# Nanobody mutations against a TetR family regulator

The target was a TetR family transcriptional regulator from Paenibacillus aquistagni.

Target sequence: MPIVSEEYKEKKKRALLQAARRVFIRKGYSLATMQDIIEEAKVSRGALYAYFTSIEHVYVELLRAEDQQDLQFFEQTKTNSSWEQLLQWIDEQRMKLSSREGTLVRANSEFFLAVQDTAGSASSSYILQRYERIIAVLTAFIEAGRSTGEFYPILPTDTIAHSFLSFMDGILLNSSQHGANTIKAQEQVEALIAAMKALLCPVTA

Starting nanobody, numbered sequentially: EVQLVESGGGLVQAGGSLRLSCVASGIAISKMLLAWYRQPPGNERDWVATILGERAALADSVKGRFTVSRDNAKNTLYLQMNSLEPEDTATYYCWDIWNEIWGQGTLVTVSS

The two are predicted to dock like this:
């Protein structure tokens, strides 16, 4: 084995996670195996197990990487208003509803149920901790908008964050299960925007 | 090993100022979502401030008196506390929401 840099190791790990992502989108969580990832990534068994101990370990690392992108989106300070930034994020989710690539929505649902069903408290704690992190990001975003006078929330900001996440997740999950046209996903995204406008009372230029 | 260590607490008279530091090790602070909490004697922890990128969210009780900032080069989160009141007496903690790590806390006592 040649001497490898930390940059090379991180690039390899990201490539393995991207291969795993394709497997989980295709097969969901419950049917996916380490062998599926080996075949998808075209690597040896030893190469995969050098980075990951189990399919659960792979999935957790994939979720952390995916969630980090959302954190980075809401951390970016742009010239756009907080309301426009929220609308941009919603629009990116809307575009995923029409994407051919599919999403991790089904695999996420399977993973969360599987972890709860087999759980010691540590596994249930991970799911709750992840939920709390997502809410904390959304709440901080809304509070920043309130602090700058861009938002005038009519409910506690954490309540609004919970409601937003539930609404968006419901659209995504039902679209995955029944098809976006069947559930009127585009119209429901417009309903979500209208609901958030009513809850946040944004100030527009 | 990821660790957060607070410092800068102490005894201060009402109207005074303190700057708290929270030094992170084991991971870059840019990969954290950091918040300040405080625990008054005999009470539960209360949220004080969260930094999200270059934005800050502060509790109503400290707006206009406290500011939060970070220095990525020093891997440090700061809480600048001005116009301190006796009600600000508490143990102050930094918390990495993302990795779910609490610091040990630093005690601030504001005397009248």
């Amino acid at each position: 084995m040649p001497i490898v840099s930390e940059e090379y190791k991180e690039k390899k790990k990201r490539a393995l996670l991207q291969a795993a992502r394709r497997v989980f989108i295709r097969k969901g969580y419950s049917l996916a195996t380490m062998q599926d990832i080996i075949e998808e990534a075209k690597v040896s068994r030893g190469a995969l197990y050098a980075y990951f101990t189990s399919i659960e370990h792979v999935y957790v690392e994939l979720l952390r990487a995916e969630d980090q992108q959302d954190l980075q989106f809401f951390e970016q300070t742009k010239t756009n208003s907080s309301w426009e930034q929220l609308l941009q994020w919603i629009d990116e989710q809307r575009m995923k509803l029409s994407s051919r690539e599919g999403t991790l929505v089904r695999a996420n649902s399977e993973f969360f149920l599987a972890v709860q069903d087999t759980a010691g408290s540590a596994s249930s704690s991970y799911i709750l901790q992840r939920y709390e992190r997502i809410i904390a990001v959304l709440t901080a975003f809304i509070e920043a908008g309130r602090s700058t006078g861009e938002f005038y929330p009519i409910l506690p900001t954490d309540t609004i964050a919970h409601s937003f996440l539930s609404f968006m997740d419901g659209i995504l999950l039902n679209s995955s299960q029944h098809g976006a046209n069947t559930i009127k996903a585009q119209e429901q995204v417009e309903a979500l925007i209208a609901a958030m406008k009513a809850l946040l009372c944004p100030v527009t230029a | 090993e990821v660790q957060l260590v607070e410092s800068g607490g102490g005894l201060v008279q009402a109207g005074g100022s303190l700057r708290l530091s929270c030094v992170a090790s084991g991971i870059a602070i840019s990969k954290m979502l950091l918040a300040w909490y405080r625990q008054p004697p005999g009470n539960e922890r209360d949220w004080v401030a969260t930094i999200l990128g270059e934005r800050a969210a502060l509790a109503d009780s400290v707006k206009g008196r406290f500011t939060v900032s970070r220095d990525n080069a020093k891997n440090t989160l700061y809480l600048q506390m001005n116009s301190l009141e006796p009600e600000d007496t508490a143990t102050y903690y930094c918390w990495d929401i993302w990795n779910e790590i609490w610091g040990q806390g630093t005690l601030v006592t504001v005397s009248s």

All structures and changes in binding described here were computed, and none was measured.

## The CDR1 and CDR2 loops

The first variant, p.Gly53Asn, underperformed the starting design in silico. It gave a flexible CDR2 position a polar side chain, but neither nanobody could be placed reliably on the target, so contacts offered no explanation.

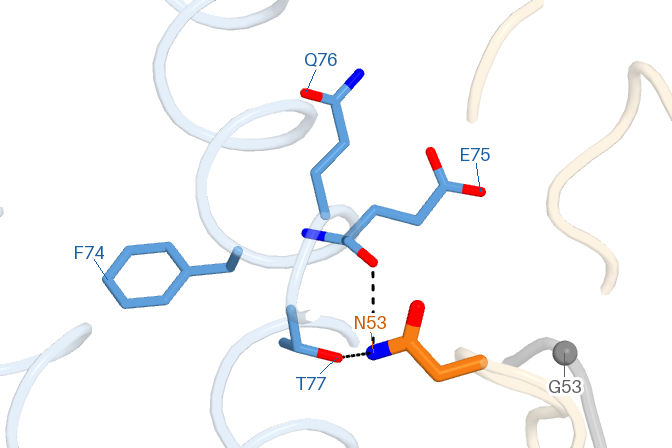
The p.Gly53Asn site near target Glu75 and Thr77, with the old binder overlaid on the new pose (old side chain gray, new orange, target residues blue). In every panel, a dashed line is a polar contact in that particular model; the text counts only contacts that most of the models share.

The combination p.Leu33Tyr/p.Gly53Asn/p.Ala56Met also underperformed in silico. It enlarged one CDR1 residue and two in CDR2, and the binding geometry remained uncertain.

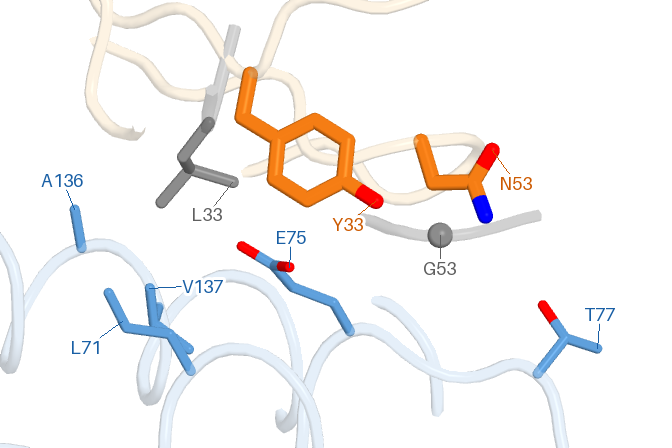
Mutations p.Leu33Tyr/p.Gly53Asn with target Leu71, Glu75, Thr77 and Val137.

With p.Arg55His, the nanobody again underperformed in silico. A long, positive CDR2 side chain became a shorter, mostly neutral ring, with no dependable pose to interpret. The starting sequence remained the working design.

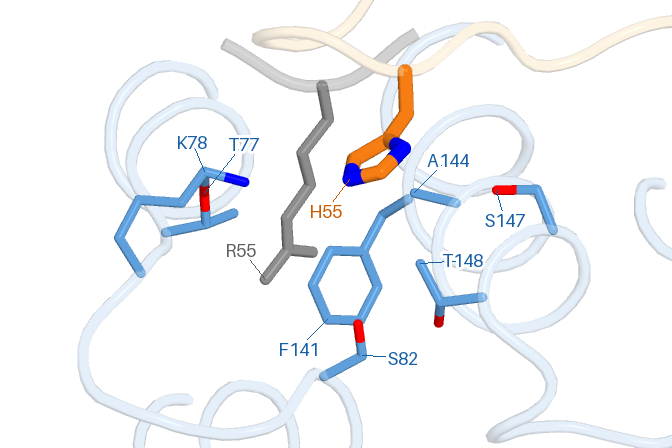
Mutation p.Arg55His with target Ser82, Phe141, Ala144 and Thr148.

The p.Leu52Ile variant outperformed the start in silico and became the working design. A credible complex now emerged, with CDR2 residue Ile52 resting against target Phe74 and Ala140. Isoleucine matches leucine in size but branches closer to the backbone, which may have suited this hydrophobic patch or steadied the loop.

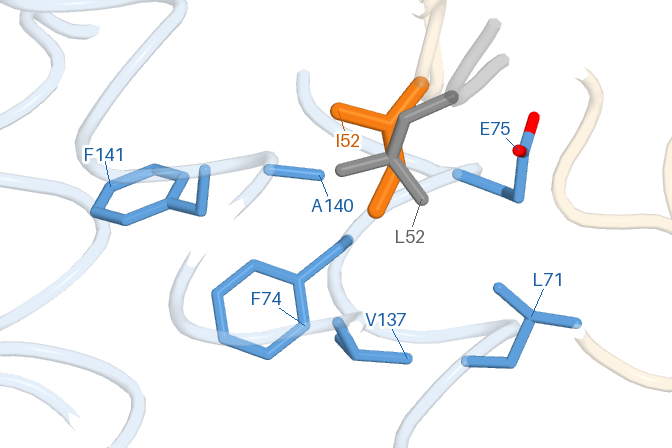
Mutation p.Leu52Ile with target Phe74, Ala140 and Phe141.

## CDR2 and CDR3 along the target helices

Next, p.Ala57Asn/p.Leu58His/p.Ile97Gly underperformed the working design by a wide margin in silico. In CDR2, Ala57 had lain against target Glu143 and Ala144, and the Leu58 backbone had hydrogen-bonded to target Ser147. In CDR3, Ile97 had only grazed target Arg133 and Ala136. The variant had no reliable pose. Crowding at position 57 or a looser CDR3 was plausible, but the effects could not be separated.

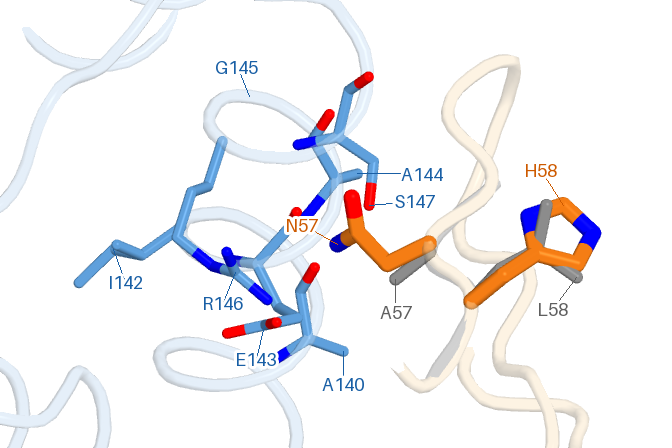
Mutations p.Ala57Asn/p.Leu58His overlaid on the earlier pose, near target Glu143, Ala144 and Ser147.

Tested in the Ile52 background, p.Gly53Asn underperformed heavily in silico. The backbone of binder Gly53 had hydrogen-bonded to target Glu75, whereas the variant could not be positioned with confidence. Asparagine could in principle have kept that bond, so the contacts left the decline unexplained.

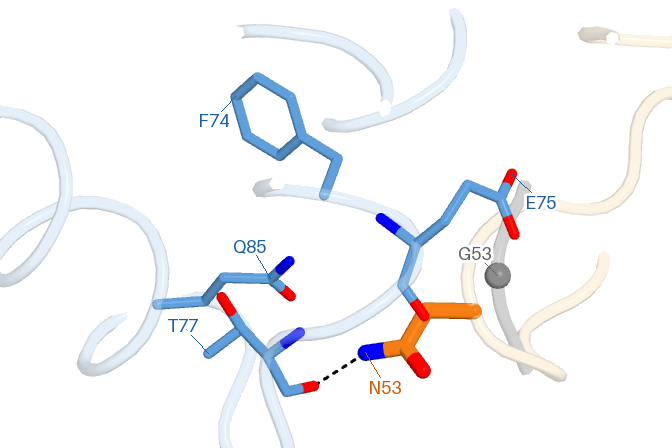
Mutation p.Gly53Asn with target Glu75, Thr77 and Gln85.

The variant p.Ile52Phe/p.Arg55Asn/p.Trp98His greatly underperformed in silico. It replaced binder Ile52 on its hydrophobic patch with a bulkier ring. It also removed binder Arg55, which had formed a salt bridge with target Glu150, hydrogen-bonded to Ser82 and Gln85, and touched Ala144. In CDR3, histidine offered less surface than Trp98, which had covered target Asp67, Gln68, Leu71, Arg133 and Val137. No convincing pose survived, and any of the three mutations might have been responsible.

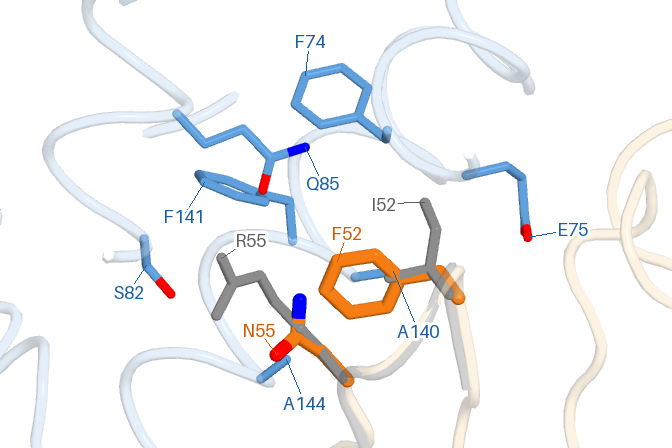
Mutations p.Ile52Phe/p.Arg55Asn overlaid on the earlier pose, near target Phe74, Ser82, Gln85 and Ala140.

## The surface around target Leu71 and Glu75

On its own, p.Trp98Phe underperformed the working design in silico. The smaller ring met only target Leu71 and Gln72 and, lacking the indole nitrogen, lost tryptophan's hydrogen bond to Gln68. Binder Glu100 gained a salt bridge with target Arg64 but left Gln129. Binder Ile52 also lost contact with target Ala140, and binder Leu58 its bond to Ser147, suggesting that the whole nanobody had shifted.

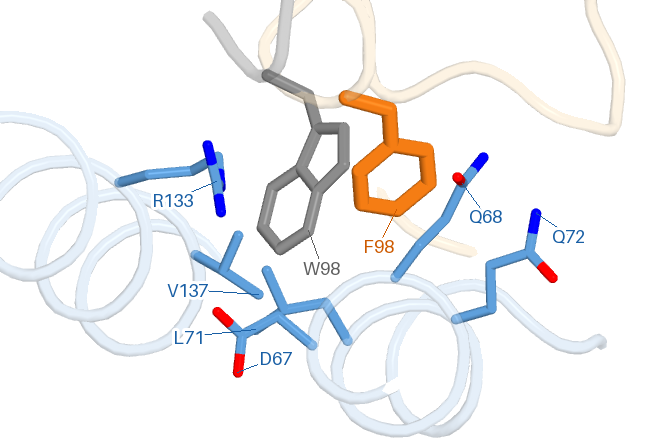
Mutation p.Trp98Phe with target Gln68, Leu71, Gln72 and Arg133.

In silico, p.Gly53Asn/p.Trp98Phe/p.Glu100Asp outperformed the working design, and all three mutations were carried forward. Binder Asn53 kept the backbone bond to target Glu75, packed against Glu75 and Thr77, and added hydrogen bonds to Thr77 and Gln85. Binder Phe98 lay against target Leu71, Gln72 and Glu75, with its backbone bonded to Arg133.

The shorter Asp100 in CDR3 gave up glutamate's contact with target Gln129 and its salt bridge with Arg133, but packed against that arginine, as binder Trp95 now did. Binder Arg55 and Leu58 lost their bonds to target Gln85 and Ser147, respectively. Since Asn53 and Phe98 had each been unfavorable alone, their value appeared to depend on context. Asp100 was never tested separately.

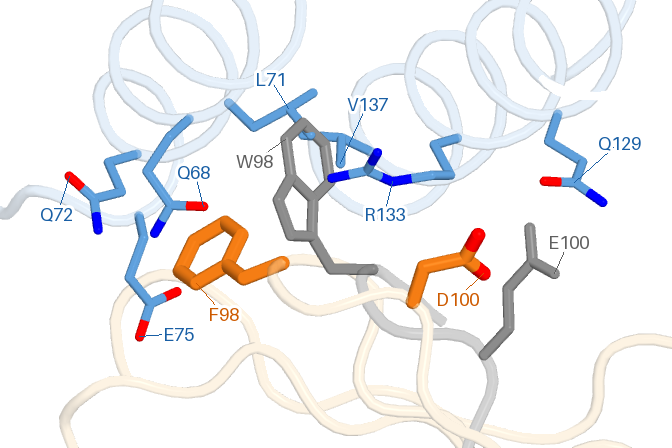
Mutations p.Trp98Phe/p.Glu100Asp with target Leu71, Gln72, Glu75, Gln129 and Arg133.

The variant p.Met32Ile/p.Asn53Gly/p.Leu58Tyr underperformed this working design in silico. Binder positions 32, in CDR1, and 58 made only glancing contact before and after. Glycine at 53 retained the backbone bond to target Glu75 but lost asparagine's packing and its bonds to Thr77 and Gln85. That loss was the likeliest cause, though not an isolated one. It came with gains elsewhere: binder Lys31 bonded to target Gln72, Arg55 bonded to Gln85, and Phe98 touched Gln68.

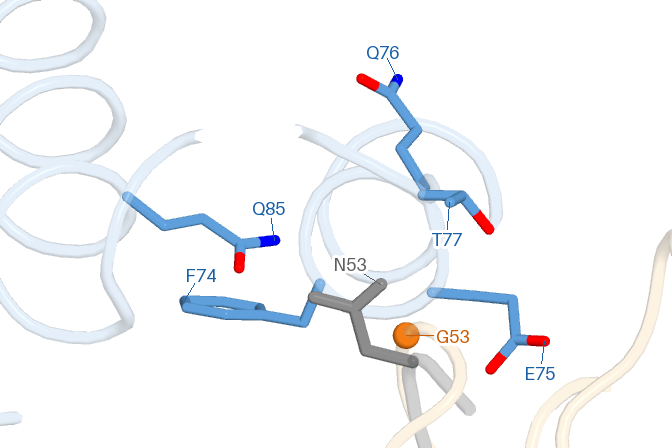
Mutation p.Asn53Gly with target Glu75, Thr77 and Gln85.

## Target Gln129, Arg133 and the CDR2 edge

With p.Ile29Leu/p.Glu54Gly/p.Asp100Asn, the nanobody outperformed the working design in silico and replaced it. Binder position 29, in CDR1, made no lasting contact with either side chain, and glycine at 54 gave up only a faint touch on target Thr77. Binder Asn100 stayed against target Arg133 and added a hydrogen bond to Gln129. Unlike aspartate, its amide can donate as well as accept hydrogen bonds, a plausible advantage here, although the other mutations may have helped through loop shape or charge.

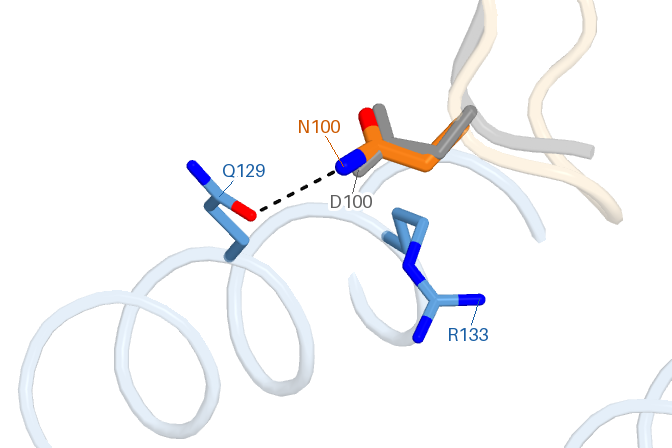
Mutation p.Asp100Asn with target Gln129 and Arg133.

The combination p.Asn53Asp/p.Arg55Ser/p.Asn100Ser underperformed sharply in silico. Binder Asn53 had bonded to target Gln85 and the Thr77 backbone, and aspartate removed its donor group while bringing a negative charge near Glu75. Serine at 55 could not replace arginine's salt bridge with target Glu150 or its packing on Ala144 and Thr148. Serine at 100 probably had too little reach for target Gln129. With no trustworthy pose, these explanations remained inferences.

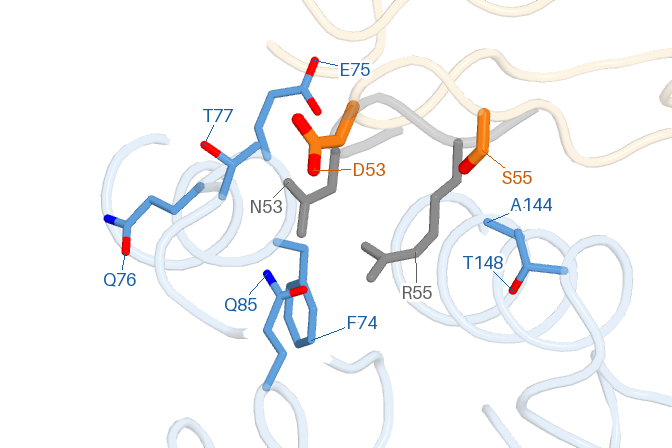
Mutations p.Asn53Asp/p.Arg55Ser overlaid on the earlier pose, near target Glu75, Thr77, Gln85 and Thr148.

Confined to CDR3, p.Ile97Glu/p.Asn99Ser/p.Asn100Tyr underperformed by a large margin in silico. Binder Ile97 had packed against target Arg133 and Ala136, Asn99 had brushed Gln68, and Asn100 had bonded to Gln129. The variant's placement was uncertain. Despite the nearby arginine, a carboxylate may have been a poor substitute for nonpolar packing, and tyrosine may have been too large.

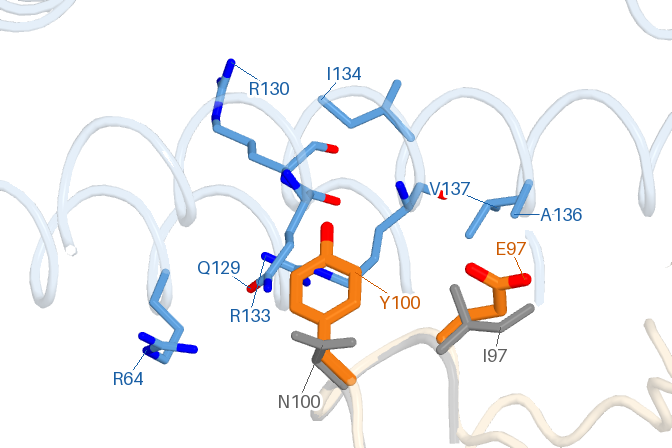
Mutations p.Ile97Glu/p.Asn100Tyr overlaid on the earlier pose, near target Gln129, Arg133 and Ala136.

The variant p.Asn53Gly/p.Phe98Trp/p.Asn100Pro fell far short of the working design in silico. Binder Trp98 regained broad packing and its bond to target Gln68, and the Leu58 backbone bonded to Ser147 again. However, binder Gly53 made only a backbone bond to target Thr77, while Pro100 touched Arg133 without bonding to Gln129. Binder Arg55 lost its salt bridge, and Thr50 and Trp95 left target Ala140 and Arg133, respectively. These scattered losses apparently outweighed the larger ring's contacts.

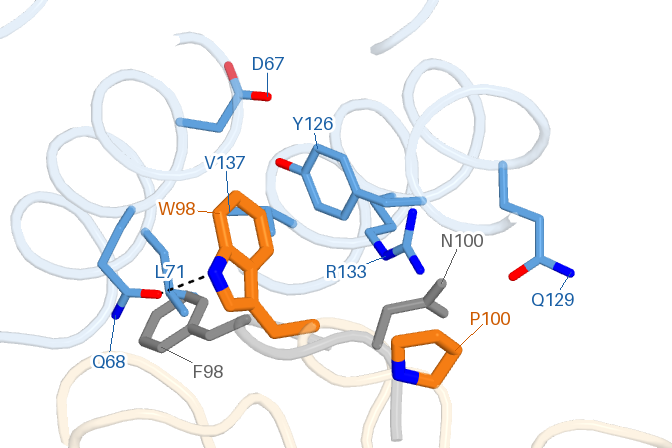
Mutations p.Phe98Trp/p.Asn100Pro with target Gln68, Leu71, Gln129 and Arg133.

For p.Arg55Trp/p.Ala56Val/p.Phe98Pro, the in silico result was severe underperformance. Tryptophan removed the charge that had paired binder Arg55 with target Glu150, and valine added bulk where the Ala56 backbone had bonded to target Ser147. Proline at 98 removed both the aromatic ring and the backbone NH from a residue that had bonded to target Arg133. No reliable pose remained to distinguish these effects.

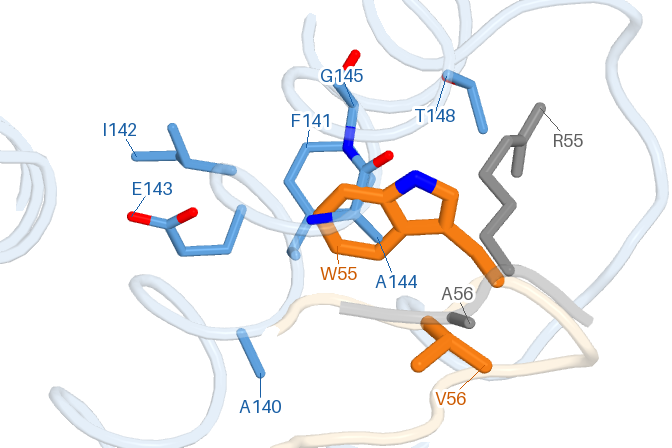
Mutations p.Arg55Trp/p.Ala56Val overlaid on the earlier pose, near target Ala140, Ala144 and Thr148.

## The whole interface

The best design carried p.Ile29Leu/p.Leu52Ile/p.Gly53Asn/p.Glu54Gly/p.Trp98Phe/p.Glu100Asn. It far outperformed the start in silico, with moderate confidence in its predicted interface.

Final sequence: EVQLVESGGGLVQAGGSLRLSCVASGIALSKMLLAWYRQPPGNERDWVATIINGRAALADSVKGRFTVSRDNAKNTLYLQMNSLEPEDTATYYCWDIFNNIWGQGTLVTVSS

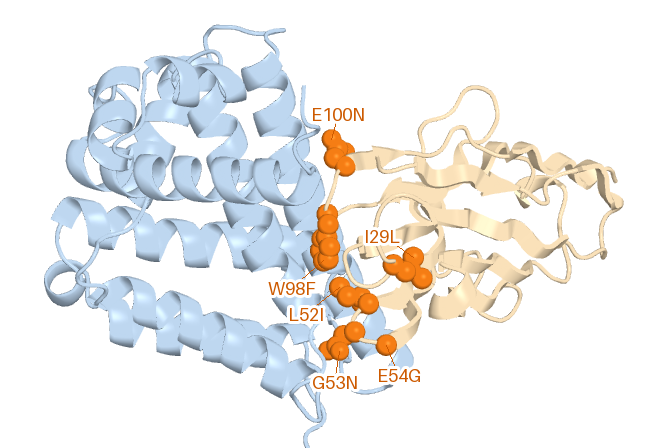
The final complex, with the target pale blue, the binder pale orange and side chains that differ from the start as orange spheres.

The predictions favored a branched hydrophobic residue, Ile52, against target Phe74, Ala140 and Phe141, the only mutation that helped alone. Around it, they favored keeping positive Arg55 opposite target Glu150 and small Ala56 and Ala57 beside the helix bearing Ala144 and Ser147. In CDR3, they favored nonpolar Trp95 and Ile97 against target Arg133 and Ala136, and an aromatic residue at 98 against Leu71. Framework residues Asp60 and Arg70, never varied, paired with target Arg146 and Glu75, respectively.

Neutral amides were favored at binder position 53, facing target Thr77 and Gln85, and at 100, facing Gln129, but only as parts of combinations, as was Phe98. The predictions disfavored variants that removed Arg55, enlarged positions 52, 56 or 57, placed an acid at 53 or 97, or introduced proline at 98 or 100. Most of those changes were tested in groups, so their individual costs remained uncertain.